Student: The target is an ABM domain-containing protein from a Dehalococcoidia bacterium, possibly just one domain of it: MPTTLWRLKVAADKQAEFERLTSQLVRDVAENEPESIFEYRRGVEDPLTYVLFLSFDDEQAFQRYSTADYHTGASGQIMECLAEAPVPDELERF

The starting nanobody, numbered sequentially along its chain, is: QVQLQESGGGLVQPGGSLRLSCAASGTDYPILLLGWYRQAPGKERELVASITRNGIINYAESVEGRFTISRDNVKNTLYLQMNSLKPEDTAMYYCRDTIRRSWGQGTQVTVSS

Modelled complex:
């Protein structure tokens, strides 16, 4: 069950565009991978810091998502909104 | 299917330099997030540096100021310039497509006194 926490630092002048793009990506993932967990949260004390929690049923579901056109296009634009290269934490269920 | 091939590792003296390369194949587009990771014997694999397609960079504290990550989006190639090498930099170095979770085979860097 591939599971990752992403920490994202957004450039101040790109926050509105980041939220627009990530909101659309959440909808696309829910449509294409309805069994997945794919959720963003914004930091309360630092609203330019976000986390993405994603989890897919298996490796095949993750590979469908990671190579799909709706993800690949959106991910490039989302990356352009960041102030820092994002760093993943890979997680497992306990 | 993205394939990653590292090169440029070797044996160097402390204070020396090495330049690592990672050639990516199997895609027509530049990879969105490329990273260098390393693993010393008996230790966990750790991030060394990462770079987005548009050049946004992150360094581990232990290498900042000594290592420089760069990429060539035309050749789809990732580089790591390692200066002022220390024995604690000895590790197997891996290239990664971080978004797709794909790893290269690794290249060994050994810094011996």
């Amino acid at each position: 069950m591939p599971t990752t926490l992403w920490r994202l630092k957004v450039a101040a002048d790109k926050q509105a565009e980041f939220e627009r793009l990530t909101s659309q990506l959440v909808r696309d993932v829910a449509e294409n991978e309805p069994e997945s967990i794919f959720e963003y949260r914004r930091g309360v004390e630092d609203p330019l810091t976000y986390v993405l929690f994603l989890s897919f049923d298996d490796e095949q579901a993750f590979q469908r998502y990671s190579t799909a056109d709706y993800h690949t296009g959106a991910s490039g634009q989302i990356m352009e909104c960041l102030a820092e290269a994002p760093v993943p934490d890979e997680l497992e269920r306990f | 299917q993205v394939q990653l091939q590292e090169s440029g590792g070797g044996l160097v003296q402390p204070g020396g330099s090495l330049r690592l390369s990672c050639a990516a194949s199997g895609t027509d587009y530049p990879i969105l997030l490329l990273g260098w990771y390393r693993q010393a014997p008996g230790k966990e694999r750790e991030l060394v540096a990462s770079i987005t397609r548009n050049g946004i960079i992150n360094y581990a504290e232990s290498v900042e100021g000594r290592f420089t990550i760069s990429r060539d989006n035309v050749k789809n190639t990732l580089y790591l310039q390692m200066n002022s090498l220390k024995p604690e930099d000895t590790a197997m170095y891996y290239c990664r497509d971080t978004i797709r979770r794909s790893w290269g085979q690794g290249t060994q860097v050994t810094v011996s006194s």

How does it sit?

Tutor: All structures and binding effects here are predictions; none is measured. In the binder's CDR1, L32 rests on target S75 and G76, and L33 on W6, M79 and P86. CDR2 lies along the target's E84–A85 loop, with binder R53 reaching E80. In CDR3, T98 and I99 meet target W6, while R96 and R101 form salt bridges with target E90.

Student: The first step is I56->M, in CDR2. What happens?

Tutor: It is predicted to strengthen binding greatly, and becomes the current lead. Binder I56 contacts only target E84, whereas methionine lies along L82, A83, E84 and A85. Its longer, flexible chain probably follows this loop more closely. The backbone of binder R100 also gains a hydrogen bond to target Q63.

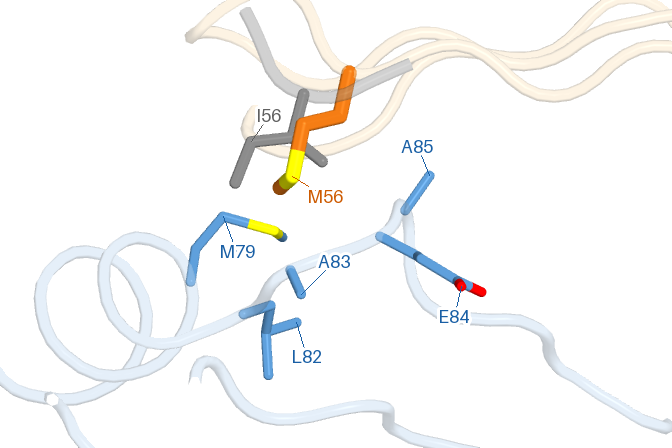
I56->M beside target M79 and L82 to A85, with the old side chain gray, the new one orange and target residues blue. These views use one predicted model apiece and draw its polar contacts as dashes; the text follows the consensus of the predictions, so the two can differ.

Student: What about L32->E with R53->Y?

Tutor: The pair ranks better and is carried forward. Binder L32 simply rests on target S75 and G76, while glutamate hydrogen-bonds to S75, a plausible advantage beside a polar side chain. Binder R53 only grazes target E80 by now, and tyrosine finds no stable partner in this model. Neither edit can be credited separately.

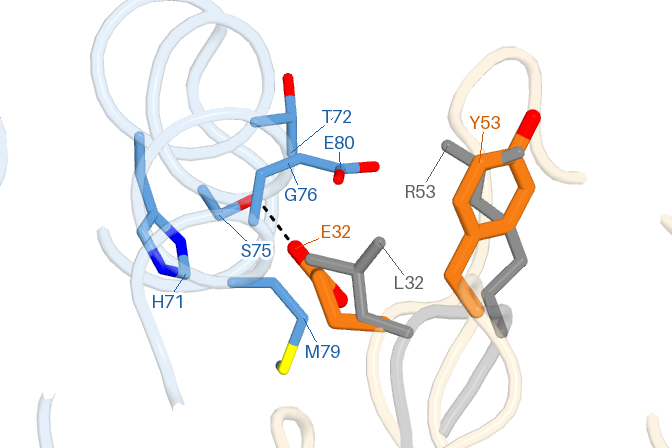
L32->E and R53->Y with target H71, T72, S75, G76, M79 and E80.

Student: Next come T98->F and R101->N, both in CDR3.

Tutor: This design is predicted to bind better, and takes over as the current lead. Binder T98 hardly reaches target W6 and P88; phenylalanine settles against both, as suits an aromatic ring on a nonpolar patch. Binder N101 gives up arginine's salt bridge with target E90, but keeps F62 and hydrogen-bonds to Q63. Either edit, or both, could supply the gain.

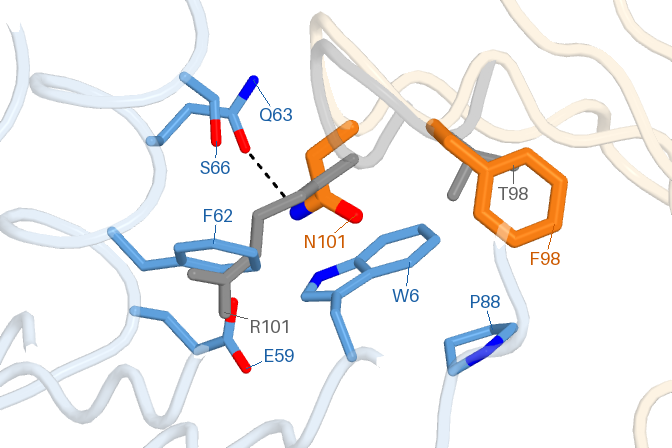
T98->F and R101->N, with the old binder laid onto the new pose, near target W6, F62, Q63 and P88.

Student: How does N58->P in CDR2 fare?

Tutor: It ranks far worse, so the current lead stays. Binder N58 brushes target A85 and V87. Proline presses against A85, but binder M56 loses its own contact there. Proline restricts the backbone and lacks an amide hydrogen, so it may distort the strand supporting M56.

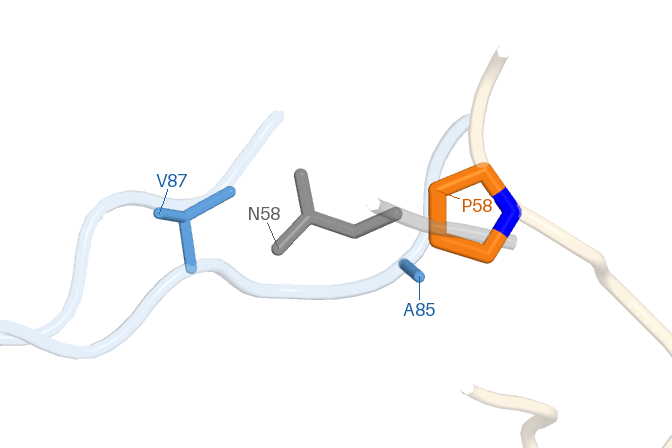
N58->P beside target A85 and V87.

Student: And E32->Y together with N101->L?

Tutor: They are predicted to weaken binding sharply, and are dropped. Binder Y32 covers more than glutamate does, adding target G76 and M79 to S75, but binder T52 and Y53 lose M79. Leucine at 101 keeps target F62 yet cannot hydrogen-bond to Q63. Crowding around M79 and the missing bond are both plausible costs.

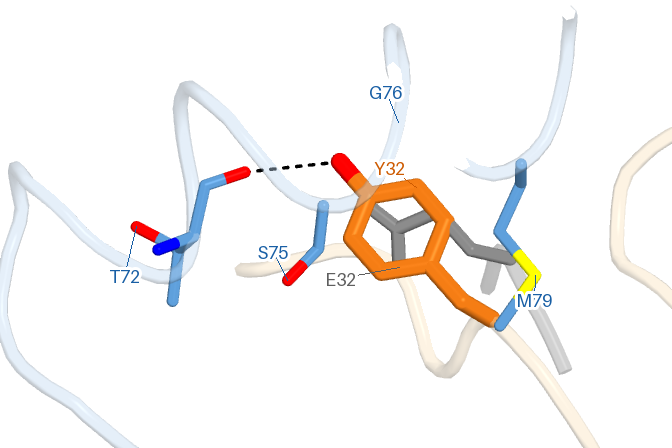
E32->Y with target T72, S75, G76 and M79.

Student: What does I57->A do, in CDR2?

Tutor: It ranks about the same, and the current lead is kept. Both side chains merely skim target A85, so this binder position seems to contribute little. Binder T52 loses target M79 and binder Y53 loses a hydrogen bond to E80, without evident cost.

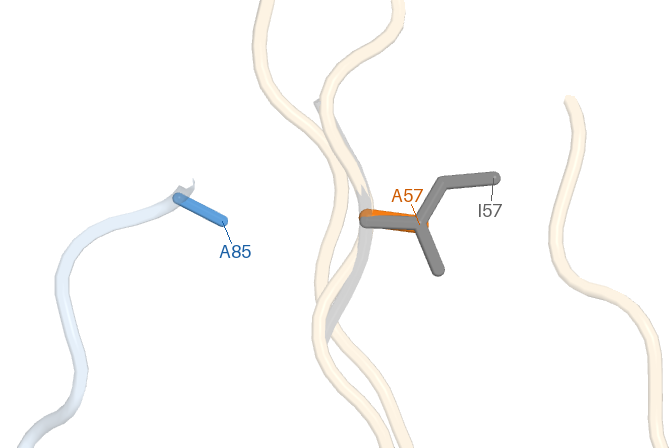
I57->A next to target A85.

Student: Suppose we combine Y53->R and M56->L.

Tutor: Predicted binding is essentially unchanged, so neither is adopted. In the current lead's model, binder Y53 touches target M79 and hydrogen-bonds to E80; arginine only grazes G76 and E80, with no salt bridge. Binder L56 keeps methionine's reach from target L82 to A85. Both swaps appear tolerated, unless their effects cancel.

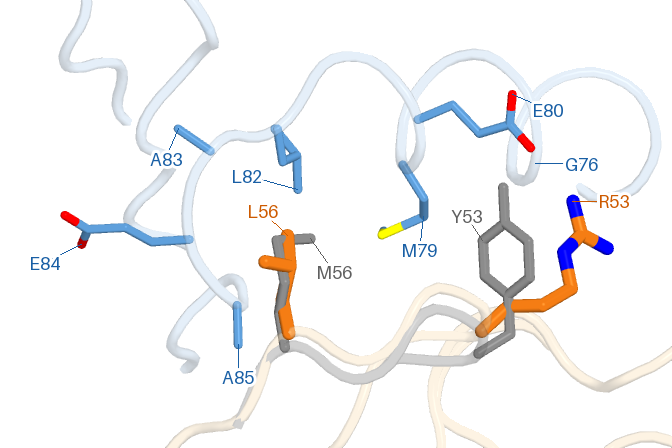
Y53->R and M56->L with target G76, M79, E80 and L82 to A85.

Student: Back in CDR3, what about I99->L with N101->E?

Tutor: That variant is predicted to bind much worse and is set aside. Binder residue 99 moves from target T72 and S75 to W6 and H71. Binder E101 still touches target F62, but loses the Q63 hydrogen bond and brings a negative charge close to E90. Repulsion is a likely cost, though the shift at 99 may contribute.

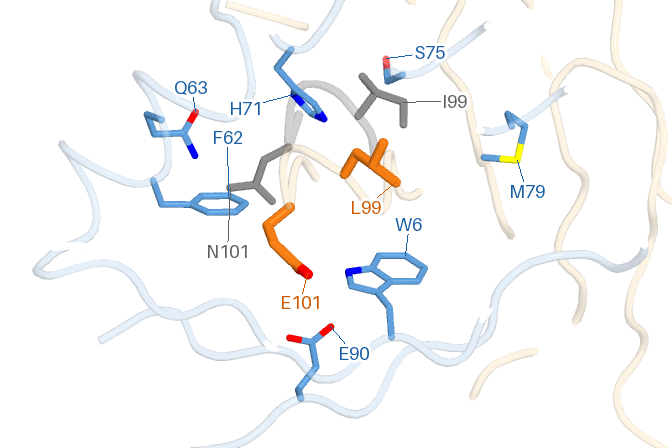
I99->L and N101->E among target W6, F62, Q63, H71, S75, M79 and E90.

Student: The next step pairs M56->W with R100->N.

Tutor: It ranks far worse, leaving the current lead in place. Before the edits, binder M56 follows the target's L82–A85 loop and R100 bonds to Q63 through its backbone. Afterwards, no reliable binding arrangement emerges, so new contacts cannot be read. Tryptophan may be too bulky for that loop, but this is a guess.

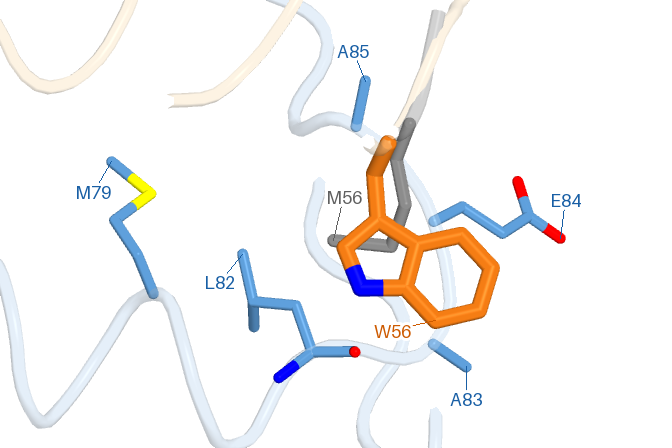
M56->W with target M79 and L82 to A85.

Student: How about Y53->W and N101->R?

Tutor: Together they are predicted to weaken binding, and are not kept. Binder W53 contacts target G76, M79 and E80, hydrogen-bonding to the G76 backbone instead of E80. Binder R101 regains the salt bridge with target E90 but lacks asparagine's bond to Q63. Meanwhile binder F98 loses target W6, and framework L47 loses P88. The new contacts apparently fail to repay these losses.

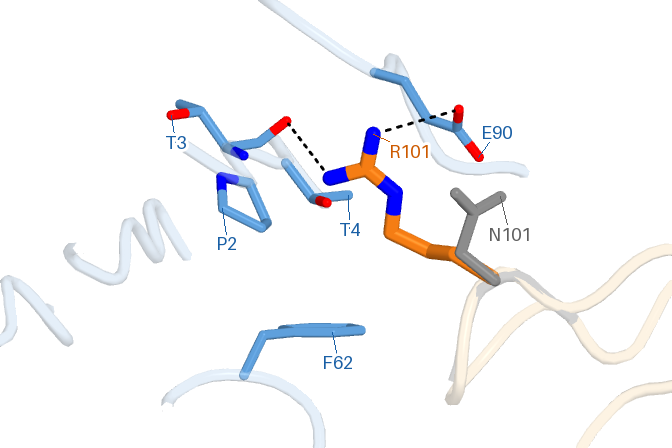
N101->R, with the old binder laid onto the new pose, near target P2, T3, T4, F62 and E90.

Student: What does M56->L do alone?

Tutor: The ranking hardly moves, and methionine stays. Binder L56 covers the same target stretch, L82 to A85, so a nonpolar chain with enough reach seems to suffice. This also suggests that Y53->R is roughly neutral in the earlier pairing, and that glutamate at 32 may explain the second step's gain.

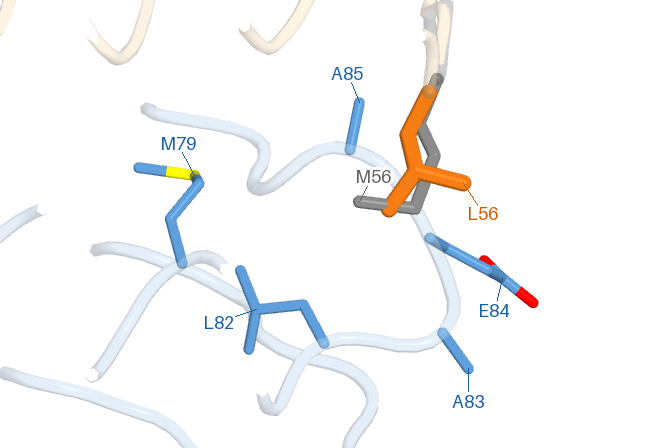
M56->L against target M79 and L82 to A85.

Student: And R96->E with R100->Y, both in CDR3?

Tutor: Predicted binding weakens greatly, so both are discarded. In the current lead, binder R96 forms a salt bridge with target E90, and the R100 backbone bonds to Q63. The variant has no dependable placement on the target. Reversing the charge facing E90 is a reasonable suspect, but tyrosine's share is unknown.

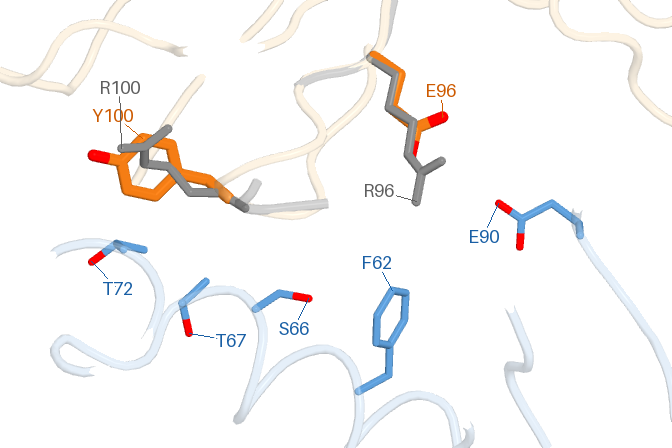
R96->E and R100->Y, laid onto the earlier design's pose, with target F62, S66, T67, T72 and E90.

Student: What follows from E32->T plus I99->N?

Tutor: The design ranks far worse and goes no further. Binder T32 touches target M79 instead of S75. Binder N99 gives up isoleucine's contacts with target T72 and S75, making a backbone hydrogen bond to S66 instead. Both positions thus leave S75, which may loosen the hold on that helix. Binder N101 also loses its bond to target Q63.

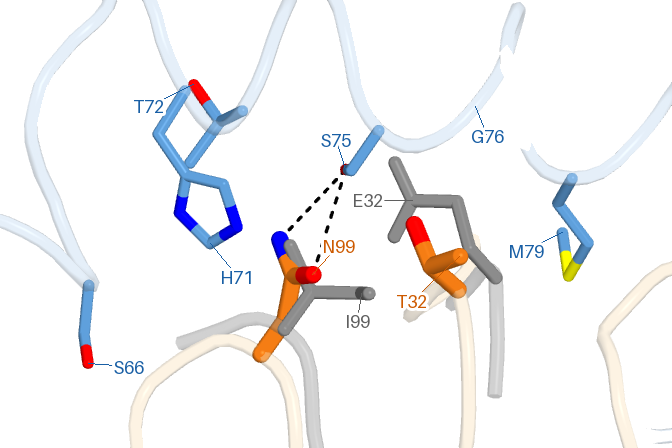
E32->T and I99->N near target S66, H71, T72, S75, G76 and M79.

Student: Then M56->I with N101->R, restoring two starting residues?

Tutor: This is predicted to bind worse, and the current lead holds. Binder I56 reaches target A83 to A85 but misses L82, consistent with the first step. Binder R101 again trades target Q63 for E90, and again F98 loses target W6 and L47 loses P88. The repetition hints that arginine here unsettles the neighbouring nonpolar contacts, although this edit is not isolated.

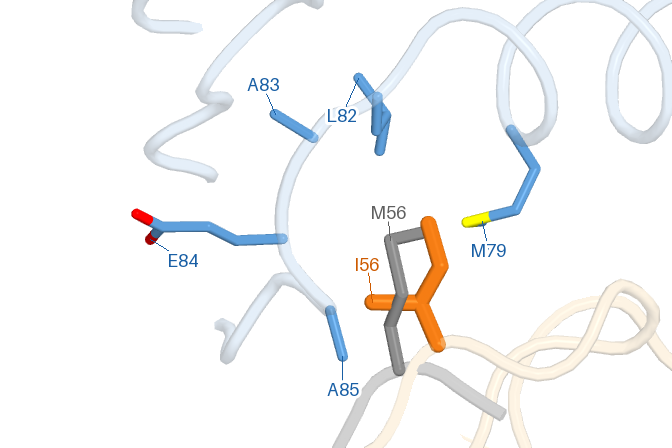
M56->I beside target M79 and L82 to A85.

Student: What about L33->I in CDR1, with R96->E?

Tutor: The pair ranks far worse and is not retained. Binder I33 keeps leucine's contacts with target W6 and P86 and adds M79. Binder E96 loses the salt bridge to target E90 and finds no lasting partner, while F98 slips off W6. Both variants carrying R96->E fall steeply, which supports a need for positive charge there without proving it.

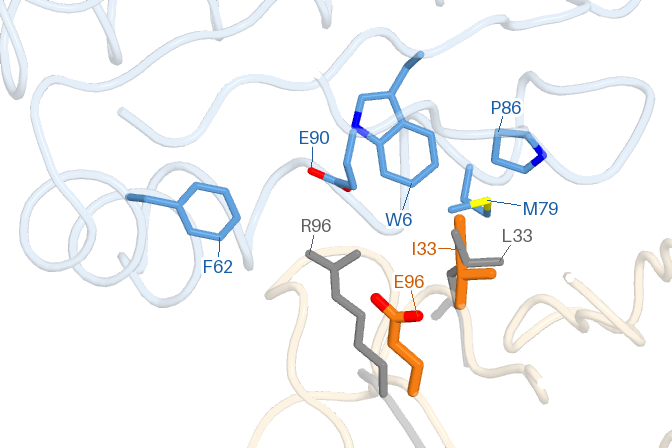
L33->I and R96->E with target W6, F62, M79, P86 and E90.

Student: And I57->R with F98->L?

Tutor: They are predicted to weaken binding, so the current lead remains. Binder R57 skims target A85 just as isoleucine does. Binder L98 keeps target P88 but loses W6. Since position 57 tolerates alanine, losing the aromatic ring is the likelier cause, though arginine could have its own cost.

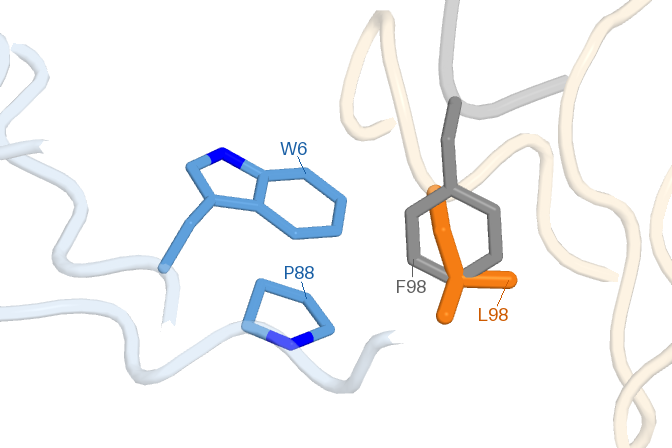
F98->L beside target W6 and P88.

Student: Which design is best overall?

Tutor: The one from the third step, carrying L32->E, R53->Y, I56->M, T98->F and R101->N. It ranks far better than the start, and its interface is predicted with confidence: QVQLQESGGGLVQPGGSLRLSCAASGTDYPIELLGWYRQAPGKERELVASITYNGMINYAESVEGRFTISRDNVKNTLYLQMNSLKPEDTAMYYCRDFIRNSWGQGTQVTVSS

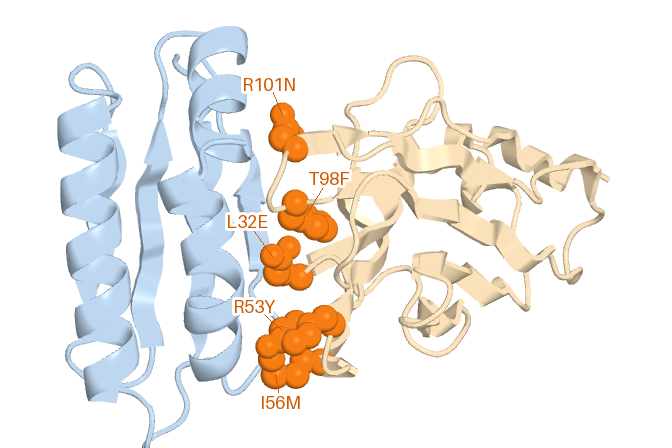
The final complex, with the target pale blue, the binder pale orange and side chains that differ from the start as orange spheres.

Student: So what does this target want from a binder?

Tutor: The clearest preference in the predictions is methionine or leucine at binder position 56, along the target's L82–A85 loop. On evidence from paired edits, they also favor phenylalanine at 98 against target W6 and P88, arginine at 96 facing E90, and a small, neutral hydrogen-bonding residue such as asparagine at 101 for Q63. Glutamate at 32 and isoleucine at 99 suit the helix around target S75. Binder L33 and L47 add nonpolar support, while 53 and 57 appear more forgiving.

The predictions disfavor proline at 58, isoleucine at 56 and acidic side chains at 96 or 101, near target E90. Tryptophan at 56 and replacements of R100 also look risky, though their separate effects are unknown. They favor additions that preserve neighbouring contacts, since an extra salt bridge or a larger ring can still accompany weaker predicted binding.